# Reading substitutions in a nanobody against a fungal A/B barrel protein

A lysine on a helix, with a second lysine right beside it, marks this site on a stress-response A/B barrel domain-containing protein from Sordariomycetidae. The sequence may represent just one domain. All structures and binding outcomes here come from computed models, not measurements.

Target: MVGQTLIHRVTMFKIPAPENQKKLLAAYEQLAKDQAKDGKPYIPFICAGAAYEDARSKGYTVVAKTEFYNLEDMAFYDKECAAHAALKKTAATLGVSEPPLTVYFSGEPLLNLTGTAPAS

Starting nanobody: QVQLVETGGGLVQAGGSLRLSCAASGSTSDILVMGWFRQAPGKEREFVATINLISDSTYYADSVKGRFTISRDNGKNMVYLQMHSLKPEDTAIYYCAAVDDFSWMDAEGADYWGQGTQVTVSS

Computed backbone of the complex, before any changes:
């Protein structure tokens, strides 16, 4: 049974200049304020941050985590969301050294000690 | 509604050169990245090169780096792939692609595709 769980999405960027990393983080803050589908917020989770320095990061310097209720909302995010379109145009100016990596998946938390207890 | 049309394919001897062109028409103002993919017989479509239409930054597959150059025509919706030092392994159908999201790296991420142009490199 799939479709009762959130869609989790991770996007990672190679942005060498710290000032441009901060601009992308600000663009994600603006996305969180402006995201709307039919005039209502539709993205239940957005988190973005600069990567800590670590050789295992392979040059990725900014990571964003978003969650969606379903694949249809993620498709709207990619193709119709005006707030995401604005973020994409901003990101295109920020010296991304190669195309970002995006992965997404569905799943329930296997463990969550920092939040509300899992259902059942 | 974006249409992409490739031209410039053909038969060339190994070591030779070709220049591919892609003309974009229609509602092109939201396109952020254009690029080239190729598909050899019996293989999956693979990435070749991209250009960011905002910054002019370019990115190449390792297999073509140093031999191929992607560029665009300022003031026109044209993207080019200049190919030098062609090898038989470069034989493929070459496709122009476009997206409004520079995060795409594979064929399933592109919003618009051309019909393809055949490049054949003889030994």
């Amino acid at each position: 049974m799939v479709g009762q769980t959130l869609i989790h999405r991770v996007t990672m960027f190679k942005i060498p200049a710290p000032e441009n990393q901060k601009k992308l983080l600000a663009a994600y803050e603006q996305l969180a304020k402006d995201q709307a589908k039919d005039g209502k917020p539709y993205i239940p989770f957005i988190c973005a941050g600069a990567a800590y320095e670590d050789a295992r990061s392979k040059g990725y310097t900014v990571v964003a985590k978003t969650e969606f209720y379903n694949l249809e909302d993620m498709a709207f995010y990619d193709k119709e969301c005006a707030a995401h379109a604005a973020l994409k145009k901003t990101a295109a100016t920020l010296g991304v050294s190669e195309p970002p990596l995006t992965v997404y998946f569905s799943g329930e938390p296997l463990l969550n000690l920092t939040g509300t207890a899992p259902a059942s | 509604q974006v249409q992409l049309v490739e031209t410039g394919g053909g038969l060339v001897q190994a070591g030779g050169s070709l220049r591919l062109s892609c003309a974009a028409s229609g509602s092109t103002s939201d396109i952020l990245v254009m690029g080239w993919f190729r598909q050899a017989p019996g293989k999956e479509r693979e990435f070749v090169a991209t250009i960011n239409l905002i910054s002019d930054s370019t990115y190449y597959a390792d297999s073509v780096k140093g031999r191929f150059t992607i560029s665009r025509d300022n003031g026109k919706n044209m993207v080019y792939l200049q190919m030098h030092s062609l090898k038989p392994e470069d034989t493929a159908i070459y496709y122009c692609a476009a997206v409004d999201d520079f995060s795409w790296m594979d064929a399933e991420g592109a919003d618009y595709w051309g019909q393809g142009t055949q490049v054949t490199v003889s030994s």

Numbering runs sequentially along each chain rather than by an antibody scheme. Residues are the nanobody's unless marked as target.

The lysines are target K88 and K89, and their helix leads into a loop spanning target V96 to P100. At the start, CDR1 meets the lysines, N52 in CDR2 hydrogen-bonds to the backbone of target A92, and CDR3 reaches both helix and loop. Each step modifies the reference, meaning the best design so far.

## Step 1

Does D101L+D111T improve, impair or maintain binding?

Prediction: It likely impairs binding severely. In CDR3, D101 lies against target K88 near the like-charged target D78, while D111 forms a salt bridge with target K79. The variant has no reliable pose, so losing that bridge is only one possible cause.

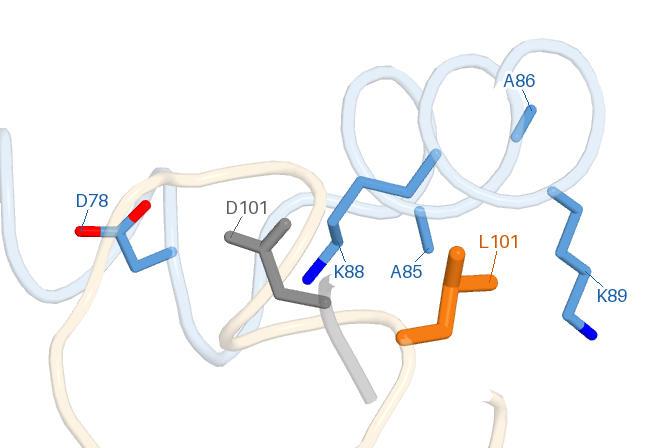
D101L laid onto the earlier pose near target D78, K88 and K89, with the old side chain gray, the new orange and target residues blue. The close-ups each come from a single predicted structure, whose polar contacts are dashed; the description keeps to bonds found in a majority of the models.

## Step 2

Is the binder improved by V33F+S57G?

Prediction: It appears so, and this becomes the reference. Neither position 33 (CDR1) nor 57 (CDR2) holds a steady contact before or after, suggesting an indirect effect. The S29 backbone gains a hydrogen bond to target K89 and W104 settles against target E98 and P99, although D100 loses its salt bridge to target K88.

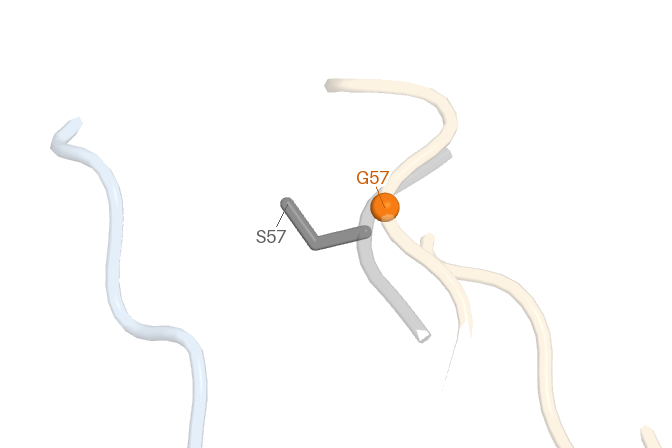
S57G, with no target residue close enough to draw.

## Step 3

What is the expected outcome of N52G+D101E+F102W?

Prediction: Probably much weaker binding. Glycine removes the N52 side chain that bonds to target A92, and glutamate keeps a negative charge near target D78. Tryptophan may crowd the space F102 fills among target K88, A91, A92, V96 and P100. No dependable pose emerges to separate these explanations.

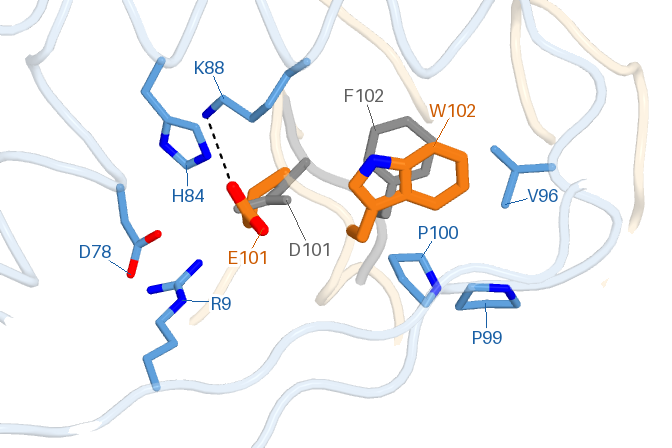
F102W and D101E near target D78, K88, V96 and P100.

## Step 4

Is the D30N variant a poorer binder than the reference?

Prediction: No, it is a better one, and is carried forward. This CDR1 position trades a salt bridge with target K89 for a hydrogen bond. A neutral amide of similar size may satisfy the lysine while costing less to strip of water.

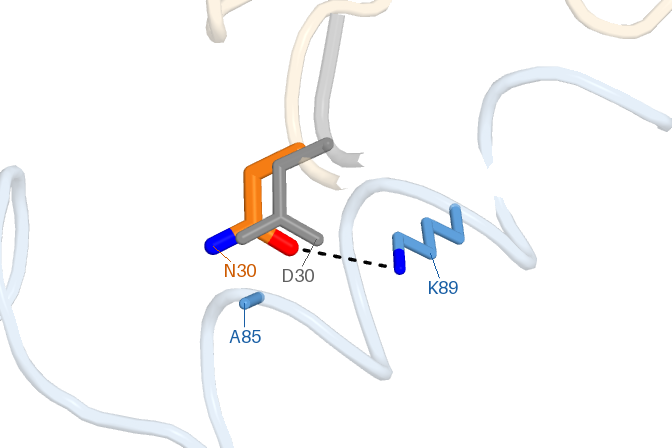
D30N beside target A85 and K89.

## Step 5

Is binding increased, decreased or unchanged by S29Q+N30Q?

Prediction: Sharply decreased. Both original residues hydrogen-bond to target K89, S29 through its backbone. Longer side chains may disturb this close fit, but the model cannot place the variant with confidence.

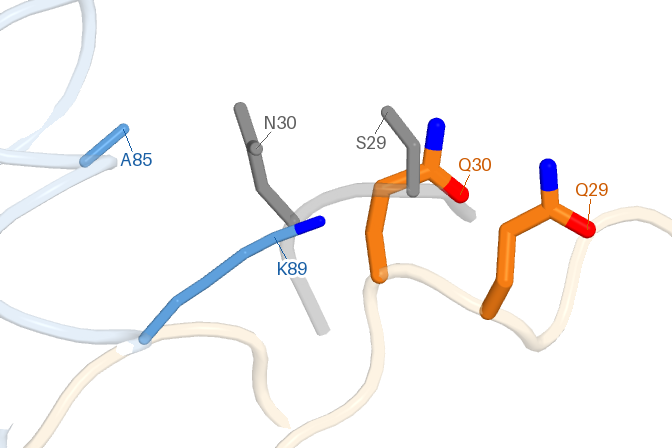
S29Q and N30Q near target A85 and K89.

## Step 6

Does D101G+M105T improve, impair or maintain binding?

Prediction: It likely impairs binding greatly. G101 removes the charge near target D78 and only grazes target K88, while T105 keeps methionine's contact with target P99. D100 regains its bridge to target K88, but S29 loses its bond to target K89. Glycine may leave CDR3 too flexible, though neither substitution is tested alone.

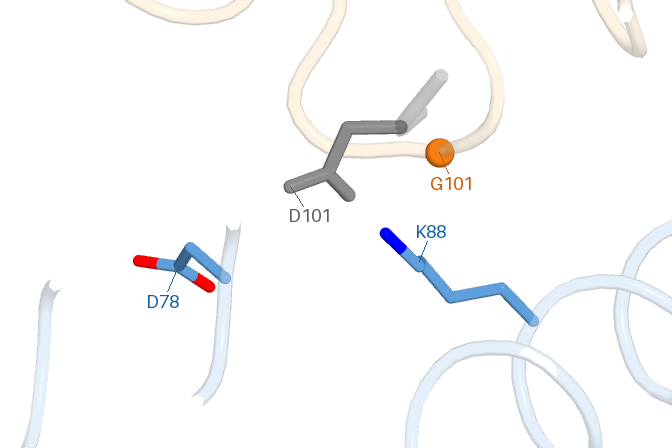
D101G near target D78 and K88.

## Step 7

Is the binder improved by N30D+F33N?

Prediction: It appears not; binding worsens greatly, with no settled pose. N30D gives up the amide that bonds to target K89, but merely restores the step 2 design, which docks. That implicates F33N. Although F33 has no steady target contact here, its ring may support the binding loops.

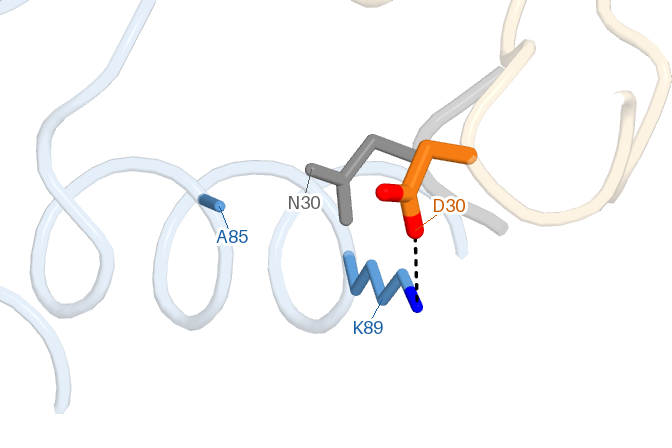
N30D beside target A85 and K89.

## Step 8

What is the expected outcome of S29D+S103N?

Prediction: Probably improved binding, and both are kept. D29 preserves serine's backbone bond to target K89, and CDR3 position 103 has no steady contact either way. The contacts do not explain the gain, though a negative charge near the lysines could help.

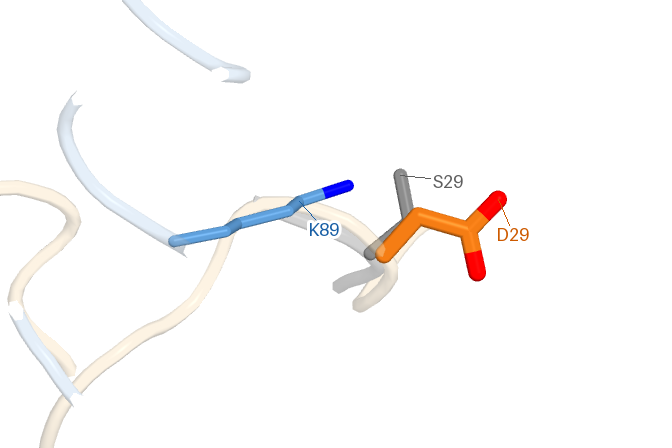
S29D beside target K89.

## Step 9

Is the N30E+D100Y+W104N variant a poorer binder than the reference?

Prediction: Yes, far poorer, and its placement is uncertain. Three contacts are disturbed together: N30 with target K89, D100 with target K79 and K88, and W104 with target E98 and P99. Tyrosine cannot form D100's salt bridge, and asparagine offers little of tryptophan's broad surface.

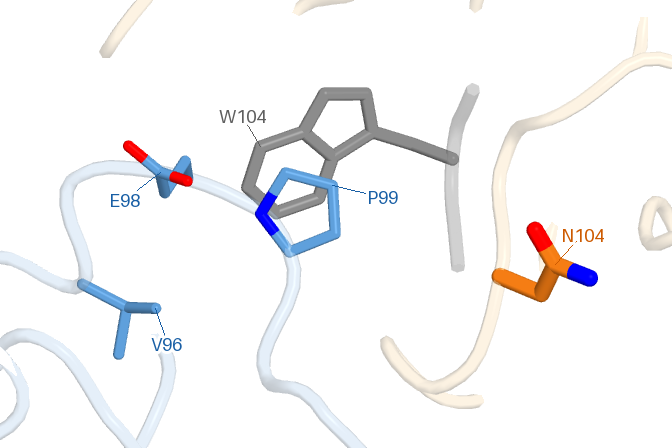
W104N laid onto the earlier pose near target V96, E98 and P99.

## Step 10

Is binding increased, decreased or unchanged by N30Y+F102A?

Prediction: Greatly decreased, with no trustworthy pose. Tyrosine puts a bulky ring where N30 bonds to target K89. Alanine probably leaves a gap where F102 spans the target's helix and loop. Either could be responsible.

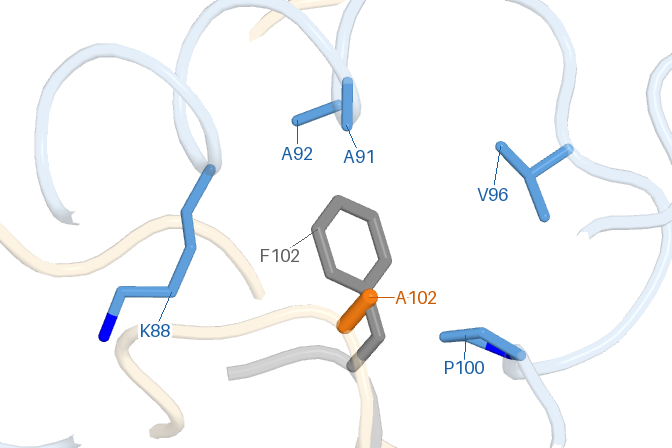
F102A among target K88, A91, A92, V96 and P100.

## Step 11

Does S55A improve, impair or maintain binding?

Prediction: It likely maintains binding, and the reference stands. In CDR2, S55 brushes target A92, and alanine brushes both target A92 and T93. The hydroxyl seems dispensable at this edge of the interface.

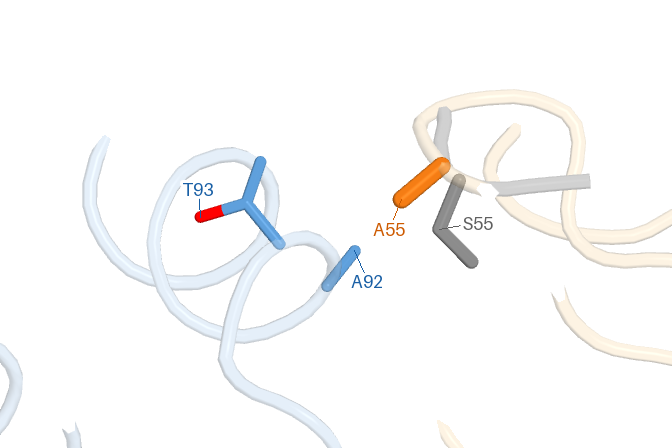
S55A beside target A92 and T93.

## Step 12

Is the binder improved by D101Y+W104F?

Prediction: It appears not; binding worsens markedly. Tyrosine may be too large for D101's place between target D78 and K88, while phenylalanine offers less surface than W104 to target E98 and P99. Without a credible pose, both ideas remain tentative.

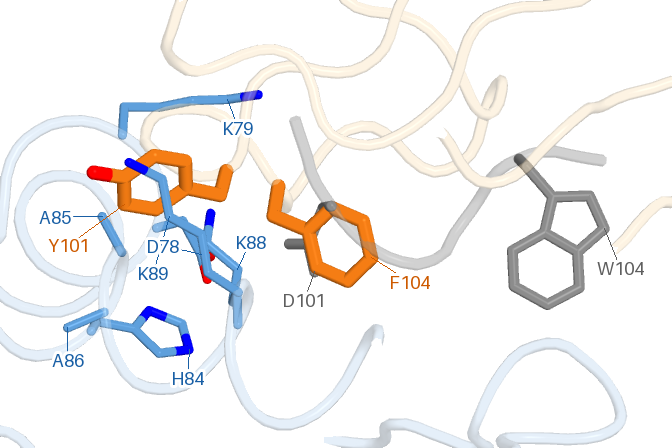
W104F and D101Y laid onto the earlier pose, with target D78, K79, K88 and K89 among the residues drawn.

## Step 13

What is the expected outcome of L32Y+F102R+D111T?

Prediction: Probably much diminished binding, with a shifted pose. CDR1 position 32 moves from the target lysines to target A92. R102 abandons phenylalanine's nonpolar contacts and only skims target K79 and K88, whose charge may repel it. T111 loses the bridge to target K79, and the hydrogen bonds from D29, N30 and D100 disappear.

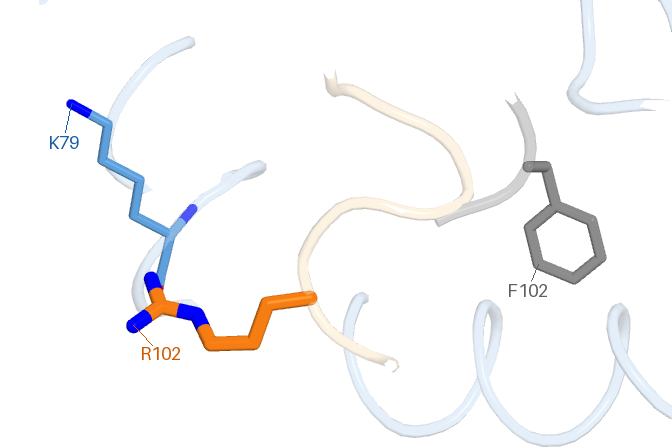
F102R near target K79, with the old binder laid onto the new pose.

## Step 14

Is the V99F+M105D variant a poorer binder than the reference?

Prediction: No, it is better, and becomes the reference. CDR3 position 99 makes no steady contact before or after, and D105 touches target P99 more lightly than methionine does. W104, however, extends onto target V96 and S97, while Y59 loses a bond to the target V96 backbone. The pair may help by repositioning the tryptophan.

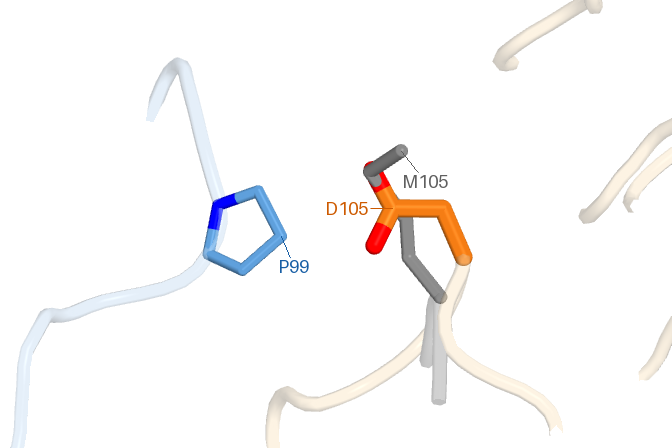
M105D beside target P99.

## Step 15

Is binding increased, decreased or unchanged by S55A+D101N+F102L?

Prediction: Increased, and all three are kept. A55 stays peripheral. N101 lightly contacts target K88 and removes the like charge near target D78. L102 retains phenylalanine's contacts except target A92, which L32 and F33 now reach, while I54 gains target K89. Charge relief and closer seating are both plausible contributors.

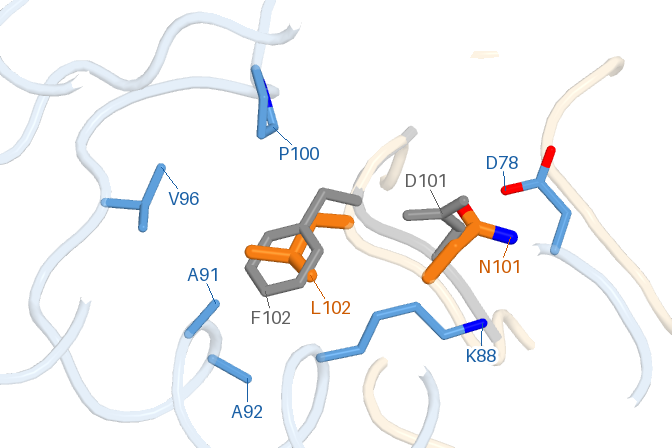
F102L and D101N near target D78, K88, A91, A92, V96 and P100.

## Step 16

Does N30R+F33G improve, impair or maintain binding?

Prediction: It likely impairs binding heavily. R30 leaves target K89 to bond with the backbone of target K79 and E80. G33 loses the ring's contact with target A92, and D29 and L32 also lose contacts. The new bonds apparently cannot make up for a disrupted CDR1.

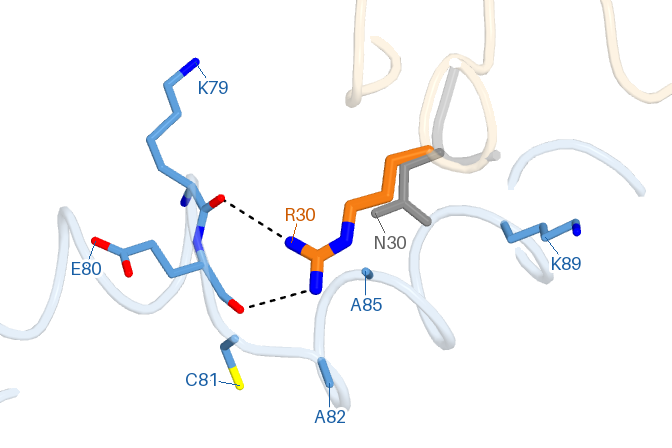
N30R near target K79, E80, A85 and K89.

## Step 17

Is the binder improved by L102F+N103S?

Prediction: It appears not; binding stays about the same, and the reference stands. F102 regains target A92 as L32 and F33 release it, and S103 drops asparagine's faint contact with target P99 and P100. With S55A also neutral earlier, this suggests, without isolating it, that D101N drives the gain in step 15.

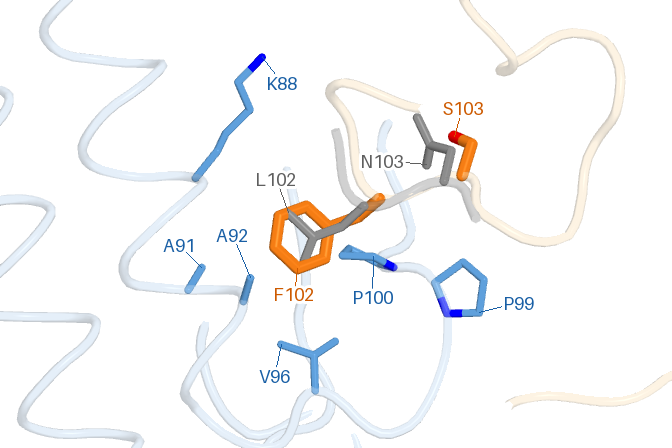
L102F and N103S near target K88, A91, A92, V96, P99 and P100.

## The resulting design

The best design comes from step 15 and combines the substitutions of steps 2, 4, 8, 14 and 15. It is predicted to bind far better than the start, through a confidently modelled interface.

Final nanobody: QVQLVETGGGLVQAGGSLRLSCAASGSTDNILFMGWFRQAPGKEREFVATINLIADGTYYADSVKGRFTISRDNGKNMVYLQMHSLKPEDTAIYYCAAFDNLNWDDAEGADYWGQGTQVTVSS

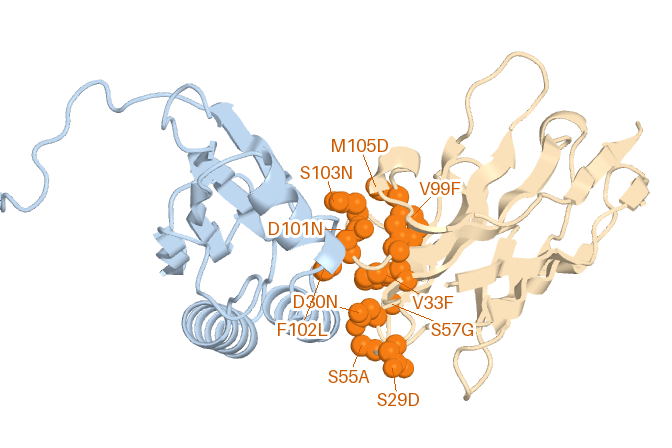
The final complex, with the target pale blue, the binder pale orange and side chains that differ from the start as orange spheres.

## What this target wants

At target K89, the predictions favor a backbone hydrogen bond from position 29 and a compact amide at 30. At target K88, they favor keeping D100 for its backbone bond and salt bridge. Neighboring position 101 appears to suit asparagine, which retains aspartate's size without its charge near target D78.

Nonpolar side chains carry much of the remaining modelled interface. L32, F33 and I54 gather around target A92, whose backbone bonds to N52. Leucine or phenylalanine at 102 spans helix and loop, and W104 covers target V96 through P99.

The predictions argue against replacing F33 with a small or polar residue, lengthening position 30, shrinking W104, or introducing D111T. The same goes for leucine, glutamate, glycine or tyrosine at 101, and alanine, arginine or tryptophan at 102. These substitutions all appear in combinations, so their individual costs remain uncertain.